# Design review: a minibinder for an XkdX family protein

Target, an XkdX family protein from Lactobacillaceae: MELTATDYEILKAIYTGRVSSGTPVNHFVDYCDNVIGGDPKPLVAAGYIVTDHNEINGLTEKGTKAYEAHAAQESNS

Starting binder, 78 residues: MSERAEKLKRYIVKHFAFLIERAPPSERLRLAELGERFLEAVLGMSDEKILEVVERITAVPYGSIEELERILREVEAQ

A model of the two together, with the target as the first chain:
């Protein structure tokens, strides 16, 4: 899938620790909706975000690589 | 107040409700007071400043009420 700018902000929130580790999925959905303006559920379904026992537990390898590639492009303009 | 500021303030309410729900009974009143003081402290702030406050709050490990109090004092001092 093609990621939007909003999707990358969601990955960034997890990657940089702006949301505490172990945050329940429904609480993270509220964060994304109200703080970022996005929806993390498609990213979970597509394999970008690790969930464990209904908690957010980091990015998958796919998610980490996607965010890092995006961040590198923003830095090297 | 902008729509973004409204959503950020709504999230502050939701986040403190979440913290209170998981807190020991003895800490719940302190957390409720902190939530109210944070909401008051962000009145009149720009969207960007409210976002910074929210990000500082959400980065605090769960159960660290003293860190939340420290953040509030810094925000109120601005």
């Amino acid at each position: 899938m093609e990621l939007t700018a909003t999707d990358y902000e969601i990955l960034k929130a997890i990657y940089t620790g702006r949301v505490s580790s172990g945050t329940p999925v429904n609480h993270f959905v509220d964060y994304c909706d109200n703080v970022i303006g996005g929806d993390p559920k498609p990213l979970v379904a597509a394999g970008y975000i690790v969930t464990d026992h209904n908690e957010i537990n980091g990015l998958t390898e796919k998610g980490t690589k996607a965010y890092e590639a995006h961040a590198a492009q923003e830095s090297n303009s | 107040m902008s729509e973004r500021a409204e959503k950020l303030k709504r999230y502050i309410v939701k986040h403190f409700a979440f913290l209170i729900e998981r807190a020991p009974p003895s800490e719940r009143l302190r957390l409720a007071e902190l939530g109210e003081r944070f909401l008051e402290a962000v009145l009149g702030m720009s969207d960007e400043k409210i976002l910074e406050v929210v990000e500082r709050i959400t980065a605090v490990p769960y159960g660290s009420i003293e860190e939340l109090e420290r953040i509030l004092r810094e925000v109120e001092a601005q």

The site on the target comprised loop residues from Arg18 to Pro24 and a helical surface from His27 to Val35. The binder's first helix lay mainly against the helical surface, while its third helix and the following loop reached target Arg18, Ser20, Thr23, Tyr31 and Val35.

All structures and binding changes here were computed, and none was measured in a laboratory. Each mutant was built on and compared with the template, the best binder up to that point, and its substitutions were kept only if it became the new template.

## 1. Positions 8 and 59

The first mutant had tryptophan in place of Leu8, which rested on target Val35, and glutamate in place of Ala59, which grazed target Gly17, Arg18 and Ser20. In the model, the pair appeared to leave the binder far worse at binding. No reliable bound arrangement emerged. Tryptophan may have been too bulky, though neither substitution was tested alone.

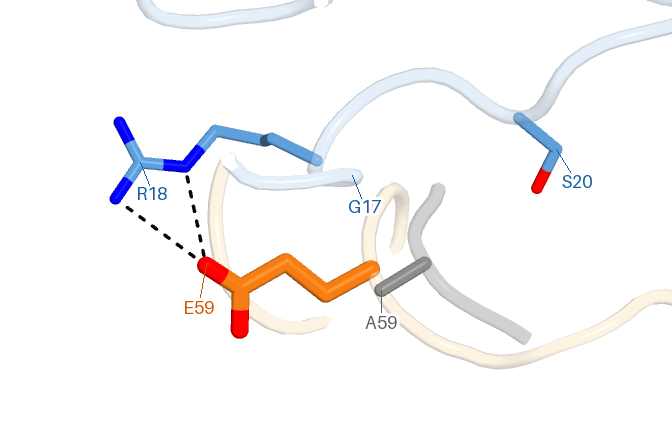
Glutamate (orange) in place of Ala59 (gray), with target Gly17, Arg18 and Ser20 (blue). The close-ups each come from a single predicted structure, whose polar contacts are dashed; the discussion ignores those that don't recur across predictions.

## 2. Positions 6 and 59

Arginine in place of Glu6, which had no stable target contact, accompanied glutamate in place of Ala59 at the edge of the target loop. Binding was expected to rise, and this mutant became the template. Glu59 formed a salt bridge with target Arg18, Arg6 stayed unengaged, and binder Thr58 lost its backbone hydrogen bond with target Ser20. The new charge pair plausibly explained the gain, and Trp8 became the likelier cause of the previous loss.

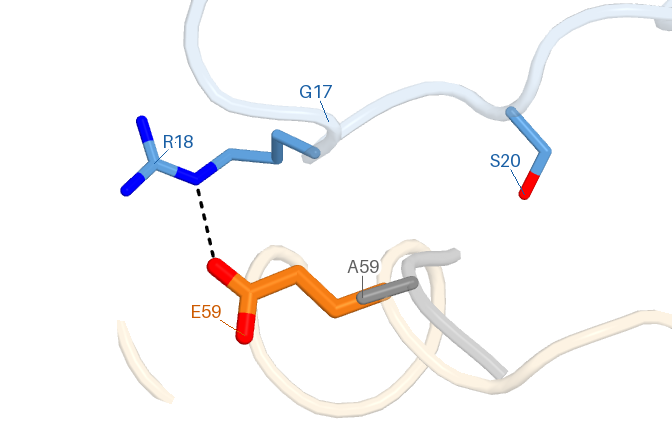
Glutamate in place of Ala59, beside target Gly17, Arg18 and Ser20.

## 3. Positions 22 and 59

Lysine went in place of Arg22, which brushed target Pro24, and leucine in place of Glu59, the partner of target Arg18. The prediction was severely compromised binding. Lys22 made no lasting contact, Leu59 only skimmed the target loop, and binder Val54 left target Val35. Losing the salt bridge probably contributed.

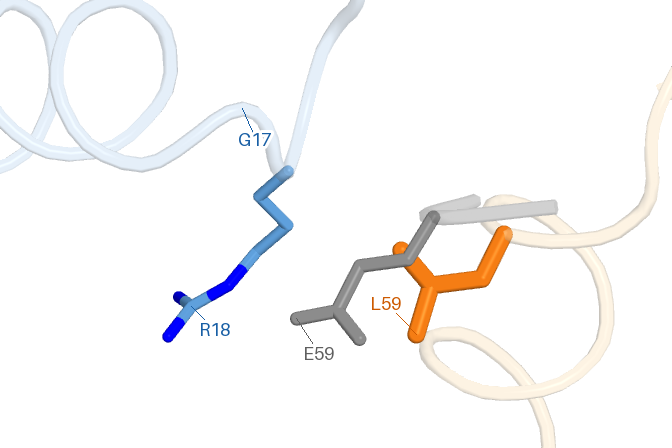
Leucine in place of Glu59, with target Gly17 and Arg18.

## 4. Positions 55 and 58

This mutant carried histidine in place of Glu55, also salt-bridged to target Arg18, and valine in place of Thr58, which lay against target Tyr31. It was modelled as a better binder and became the template. His55 hydrogen-bonded to target Arg18, while Val58 touched both that arginine and target Tyr31. Exchanging a hydroxyl for a methyl may have improved nonpolar packing, with Glu59 still supplying a countercharge.

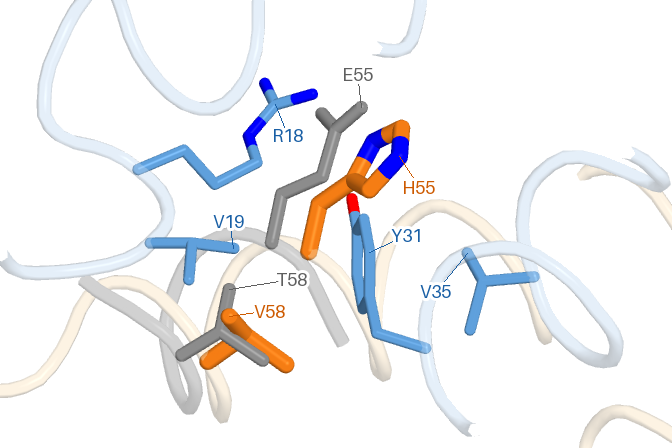
Histidine in place of Glu55 and valine in place of Thr58, with target Arg18, Val19, Tyr31 and Val35.

## 5. Positions 59 and 62

Asparagine went in place of Glu59, which paired with target Arg18, and arginine in place of Tyr62, which hydrogen-bonded to target Thr23. The model expected binding to fall. Asn59 only grazed target Gly17 and Arg18, and Arg62 found no consistent partner. Either lost polar interaction could have been responsible.

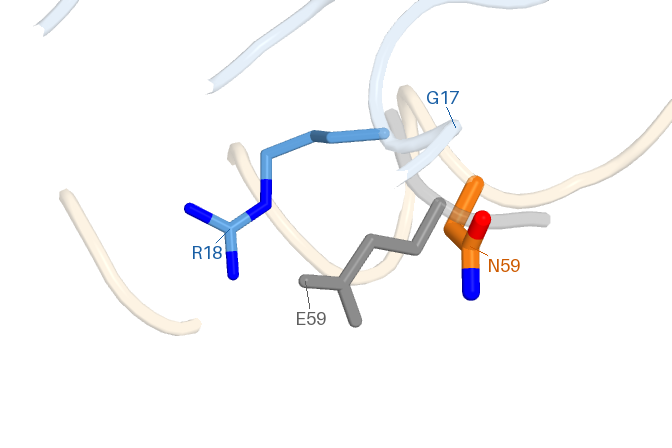
Asparagine in place of Glu59, near target Gly17 and Arg18.

## 6. Positions 8 and 54

Glutamates went in place of Leu8 and Val54, both seated against target Val35. Computed binding suffered greatly, and the binder could not be placed with confidence. Burying two carboxylates against a valine would probably have stripped them of water without offering polar partners.

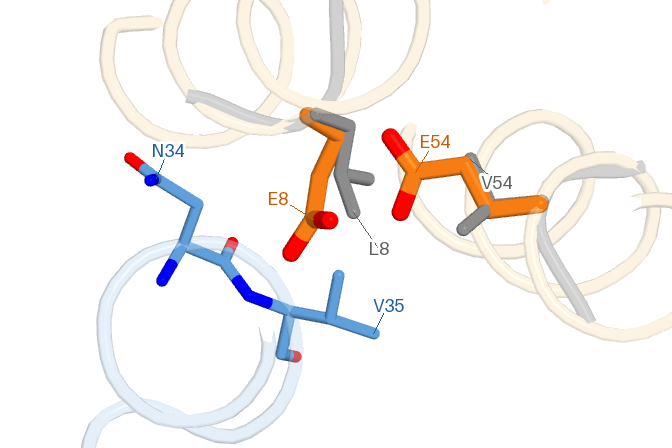
Glutamates in place of Leu8 and Val54, overlaid on the template's pose by target Asn34 and Val35.

## 7. Positions 11 and 22

Phenylalanine in place of Tyr11 came with glutamate in place of Arg22. The tyrosine had hydrogen-bonded to target His27 and also touched target Asp30, Tyr31, Asn34 and Val35; the arginine had brushed target Gly22 and Pro24. In the model, binding appeared little better or worse, so the template stayed. Phe11 lost the hydrogen bond and target Asn34 but kept its other contacts, and Glu22 was unengaged. The ring seemed to matter more than its hydroxyl.

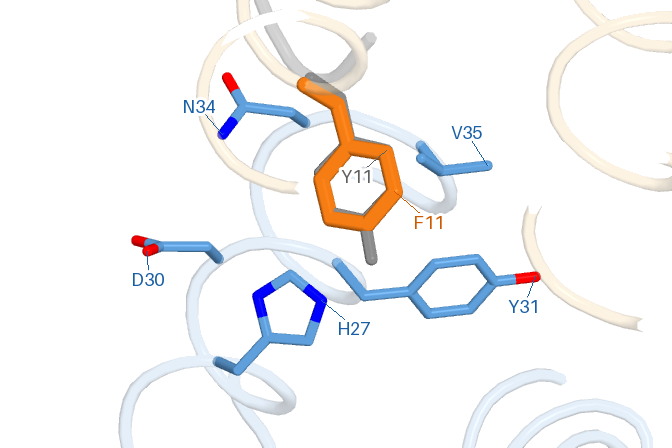
Phenylalanine in place of Tyr11, with target His27, Asp30, Tyr31, Asn34 and Val35.

## 8. Positions 4 and 11

Valine went in place of Arg4, which just reached target Val35, and arginine in place of Tyr11, which spanned the target's helical surface. Binding was expected to fall sharply, and no dependable complex emerged. A flexible, charged chain was probably a poor replacement for the central ring, although Val4 could have contributed.

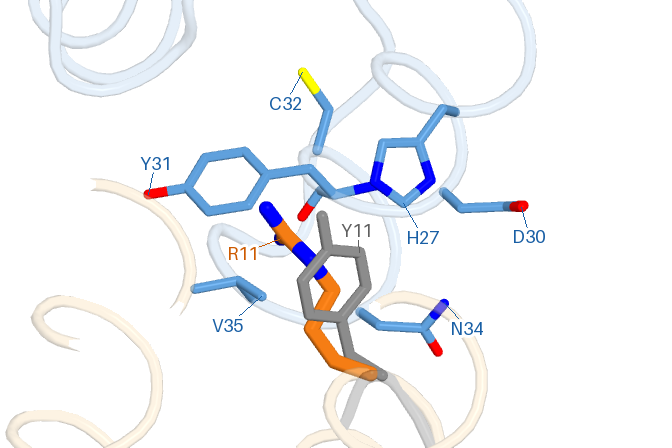
Arginine in place of Tyr11, overlaid on the template's pose near target His27, Asp30, Tyr31 and Val35.

## 9. Positions 8 and 11

Tyrosine in place of Leu8, against target Val35, joined phenylalanine in place of Tyr11, the hydrogen-bond partner of target His27. The pair was predicted to boost binding, and the mutant became the template. Tyr8 still met target Val35, and Phe11 covered target His27, Asp30, Tyr31 and Val35. The two rings may have fitted this patch better, but no new contact explained the gain.

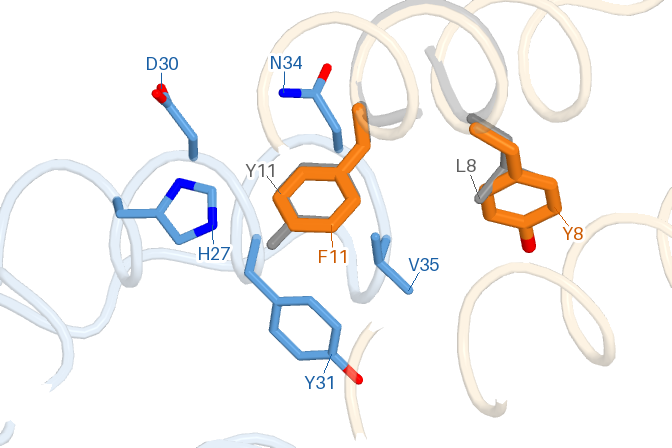
Tyrosine in place of Leu8 and phenylalanine in place of Tyr11, with target His27, Asp30, Tyr31, Asn34 and Val35.

## 10. Positions 8 and 15

Alanine went in place of Tyr8, which leaned on target Val35, and leucine in place of His15, which hydrogen-bonded to target His27. The modelled binder was far worse and had no convincing position on the target. Alanine may have left a gap, while leucine's side chain could not hydrogen-bond.

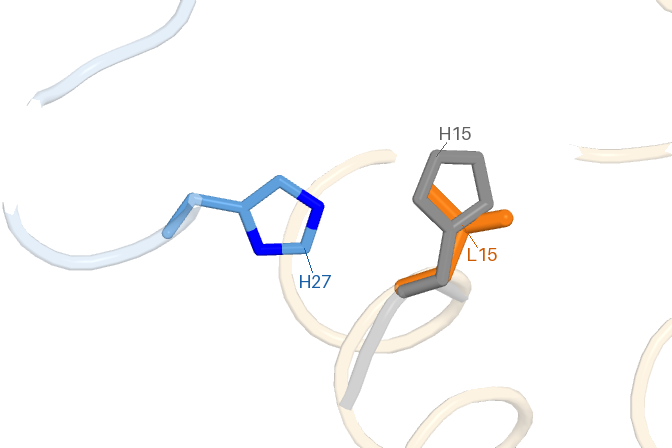
Leucine in place of His15, overlaid on the template's pose beside target His27.

## 11. Positions 18 and 22

This mutant had valine in place of Phe18, which covered target Pro24 and His27, and glutamate in place of Arg22, which skirted target Gly22 and Pro24. The model expected a steep fall in binding and gave no trustworthy complex. Since Glu22 had been tolerated in mutant 7, valine's shorter reach was the likelier cause.

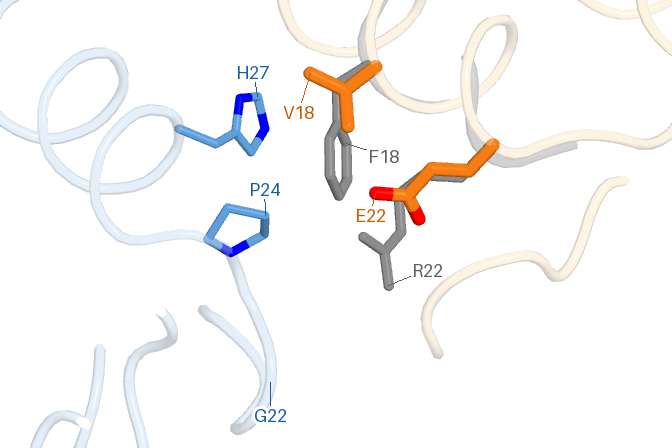
Valine in place of Phe18 and glutamate in place of Arg22, overlaid on the template's pose with target Gly22, Pro24 and His27.

## 12. Positions 11 and 51

Leucine went in place of Phe11, central to the target's helical surface, and aspartate in place of Leu51, which lightly touched target Val35. Predicted binding was badly compromised, leaving the arrangement uncertain. Loss of the flat ring, a charge near a nonpolar patch, or both could have accounted for it.

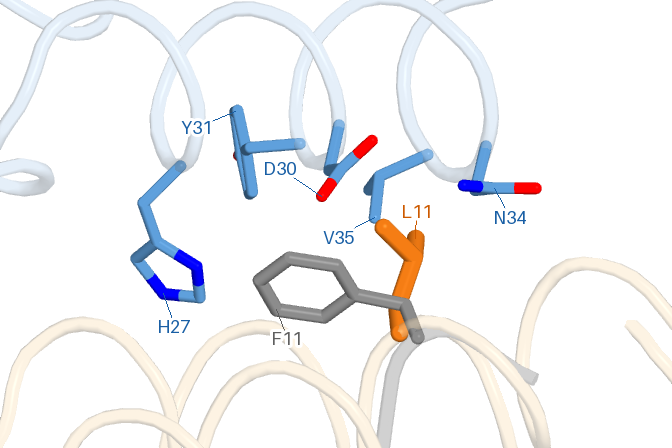
Leucine in place of Phe11, overlaid on the template's pose with target His27, Asp30, Tyr31, Asn34 and Val35.

## 13. Positions 18 and 59

Histidine in place of Phe18, against target Pro24 and His27, accompanied arginine in place of Glu59, the partner of target Arg18. In the model, these left the binder much worse at binding. His18 retained only target His27, and Arg59 scarcely met target Arg18. Binder His55 gained a hydrogen bond to target Tyr31, but Val58 lost that ring and Tyr62 its bond to target Thr23. Charge repulsion and poorer packing may together have shifted the interface.

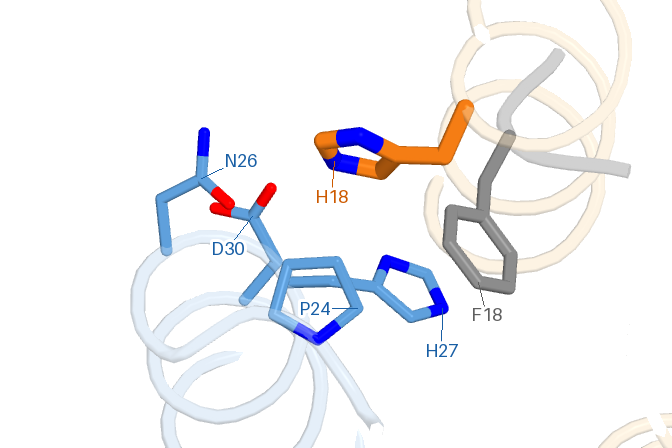
Histidine in place of Phe18, with target Pro24, Asn26, His27 and Asp30.

## 14. Positions 8 and 11

Tryptophan went in place of Tyr8 and glutamate in place of Phe11, two rings that shared target Val35. Binding was expected to drop heavily, and no reliable placement was found. Both substitutions echoed earlier suspects: excess bulk at position 8 and a charge at position 11.

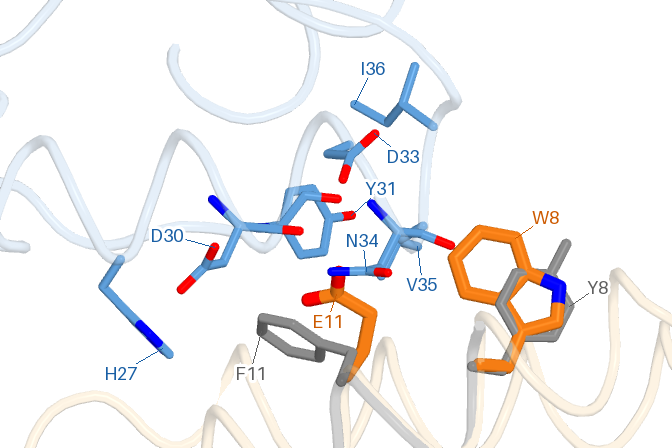
Tryptophan in place of Tyr8 and glutamate in place of Phe11, overlaid on the template's pose near target His27, Tyr31, Asn34 and Val35.

## 15. Positions 7 and 10

Proline went in place of Lys7, which lay against target Asn34, and lysine in place of Arg10, which grazed the same residue. The computation indicated greatly weakened binding, with no well-defined complex. Proline, lacking a backbone amide hydrogen, probably disturbed the first helix; the conservative Lys10 was less suspect.

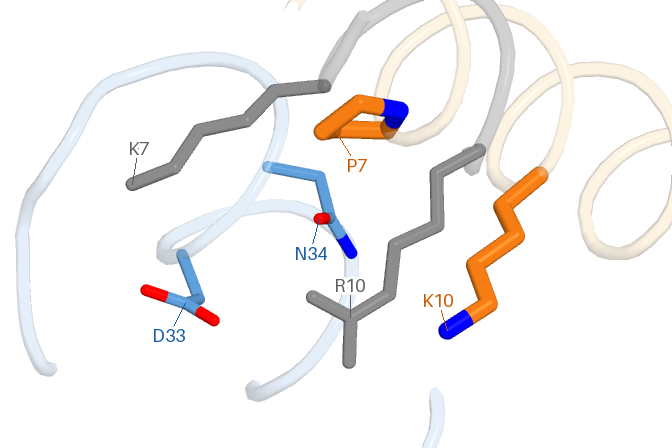
Proline in place of Lys7 and lysine in place of Arg10, by target Asp33 and Asn34.

## 16. Positions 51 and 55

Glutamates went in place of Leu51, at the fringe of target Val35, and His55, hydrogen-bonded to target Arg18. The mutant was modelled as a far poorer binder, with its placement unresolved. Earlier templates had accommodated Glu55, so the acid at position 51 seemed the larger problem, consistent with mutant 12.

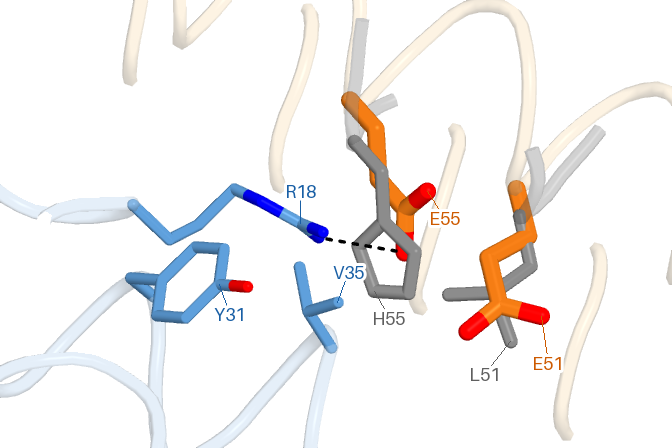
Glutamates in place of Leu51 and His55, with target Arg18, Tyr31 and Val35.

## 17. Positions 14 and 15

Glutamine in place of Lys14, salt-bridged to target Asp30, came with leucine in place of His15, hydrogen-bonded to target His27. The model expected a large fall in binding and produced no credible complex. Both Leu15 mutants had now fared badly, suggesting that His15 mattered, though each had also given up another contact.

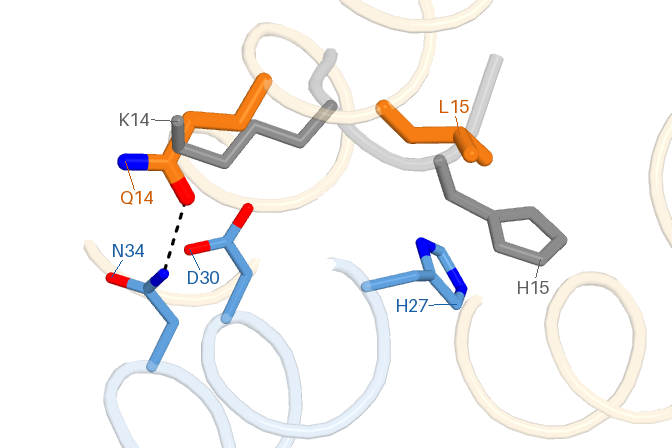
Glutamine in place of Lys14 and leucine in place of His15, with target His27, Asp30 and Asn34.

## 18. Positions 11 and 22

Tyrosine went in place of Phe11, on the target's helical surface, and lysine in place of Arg22, which brushed target Gly22 and Pro24. The pair was predicted to compromise binding. Tyr11 kept the ring's contacts and regained the hydrogen bond to target His27, while Lys22 had no stable partner. That bond may not have repaid burial of the hydroxyl, but Lys22, also present in mutant 3, could equally have been at fault.

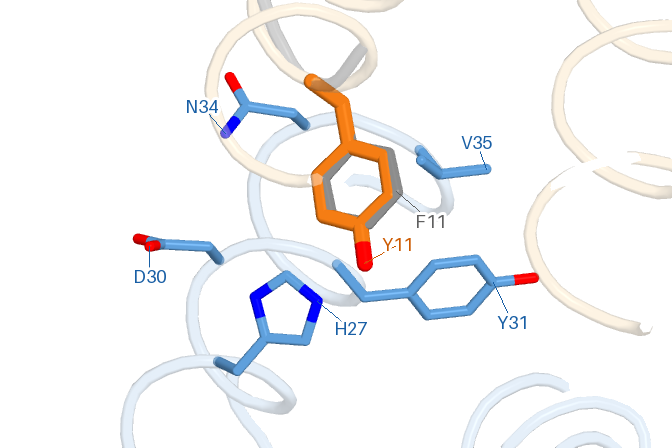
Tyrosine in place of Phe11, with target His27, Asp30, Tyr31, Asn34 and Val35.

## The final design and what the target wants

Mutant 9 was the best design overall: MSERARKYKRFIVKHFAFLIERAPPSERLRLAELGERFLEAVLGMSDEKILEVVHRIVEVPYGSIEELERILREVEAQ

It differed from the start by Arg6, Tyr8, Phe11, His55, Val58 and Glu59, and was predicted to bind far better, through a confidently modelled interface.

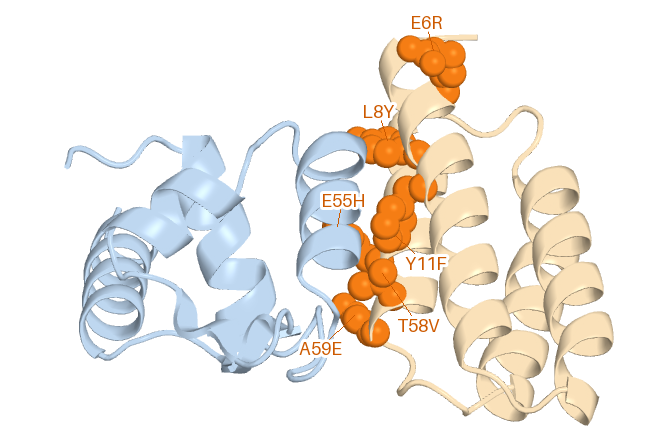
The final complex, with the target pale blue, the binder pale orange and the side chains changed from the start as orange spheres.

Because substitutions came in pairs, preferences at single positions remained inferences. On the binder's first helix, the predictions favored aromatic rings: Tyr8 against target Val35, Phe11 across target His27, Asp30, Tyr31 and Val35, and Phe18 over target Pro24 and His27. They also favored keeping His15 to hydrogen-bond with target His27, Lys14 to pair with target Asp30, and the helix-compatible Lys7 by target Asn34.

On the third helix and following loop, they favored nonpolar side chains at positions 51, 54 and 58, a hydrogen-bonding His55 and an acidic Glu59 around target Arg18, and Tyr62 reaching target Thr23.

They disfavored designs with acids at binder positions 8, 51 or 54, tryptophan or alanine at 8, a nonaromatic residue at 11, valine or histidine at 18, lysine at 22, proline at 7, or loss of the negative charge at 59.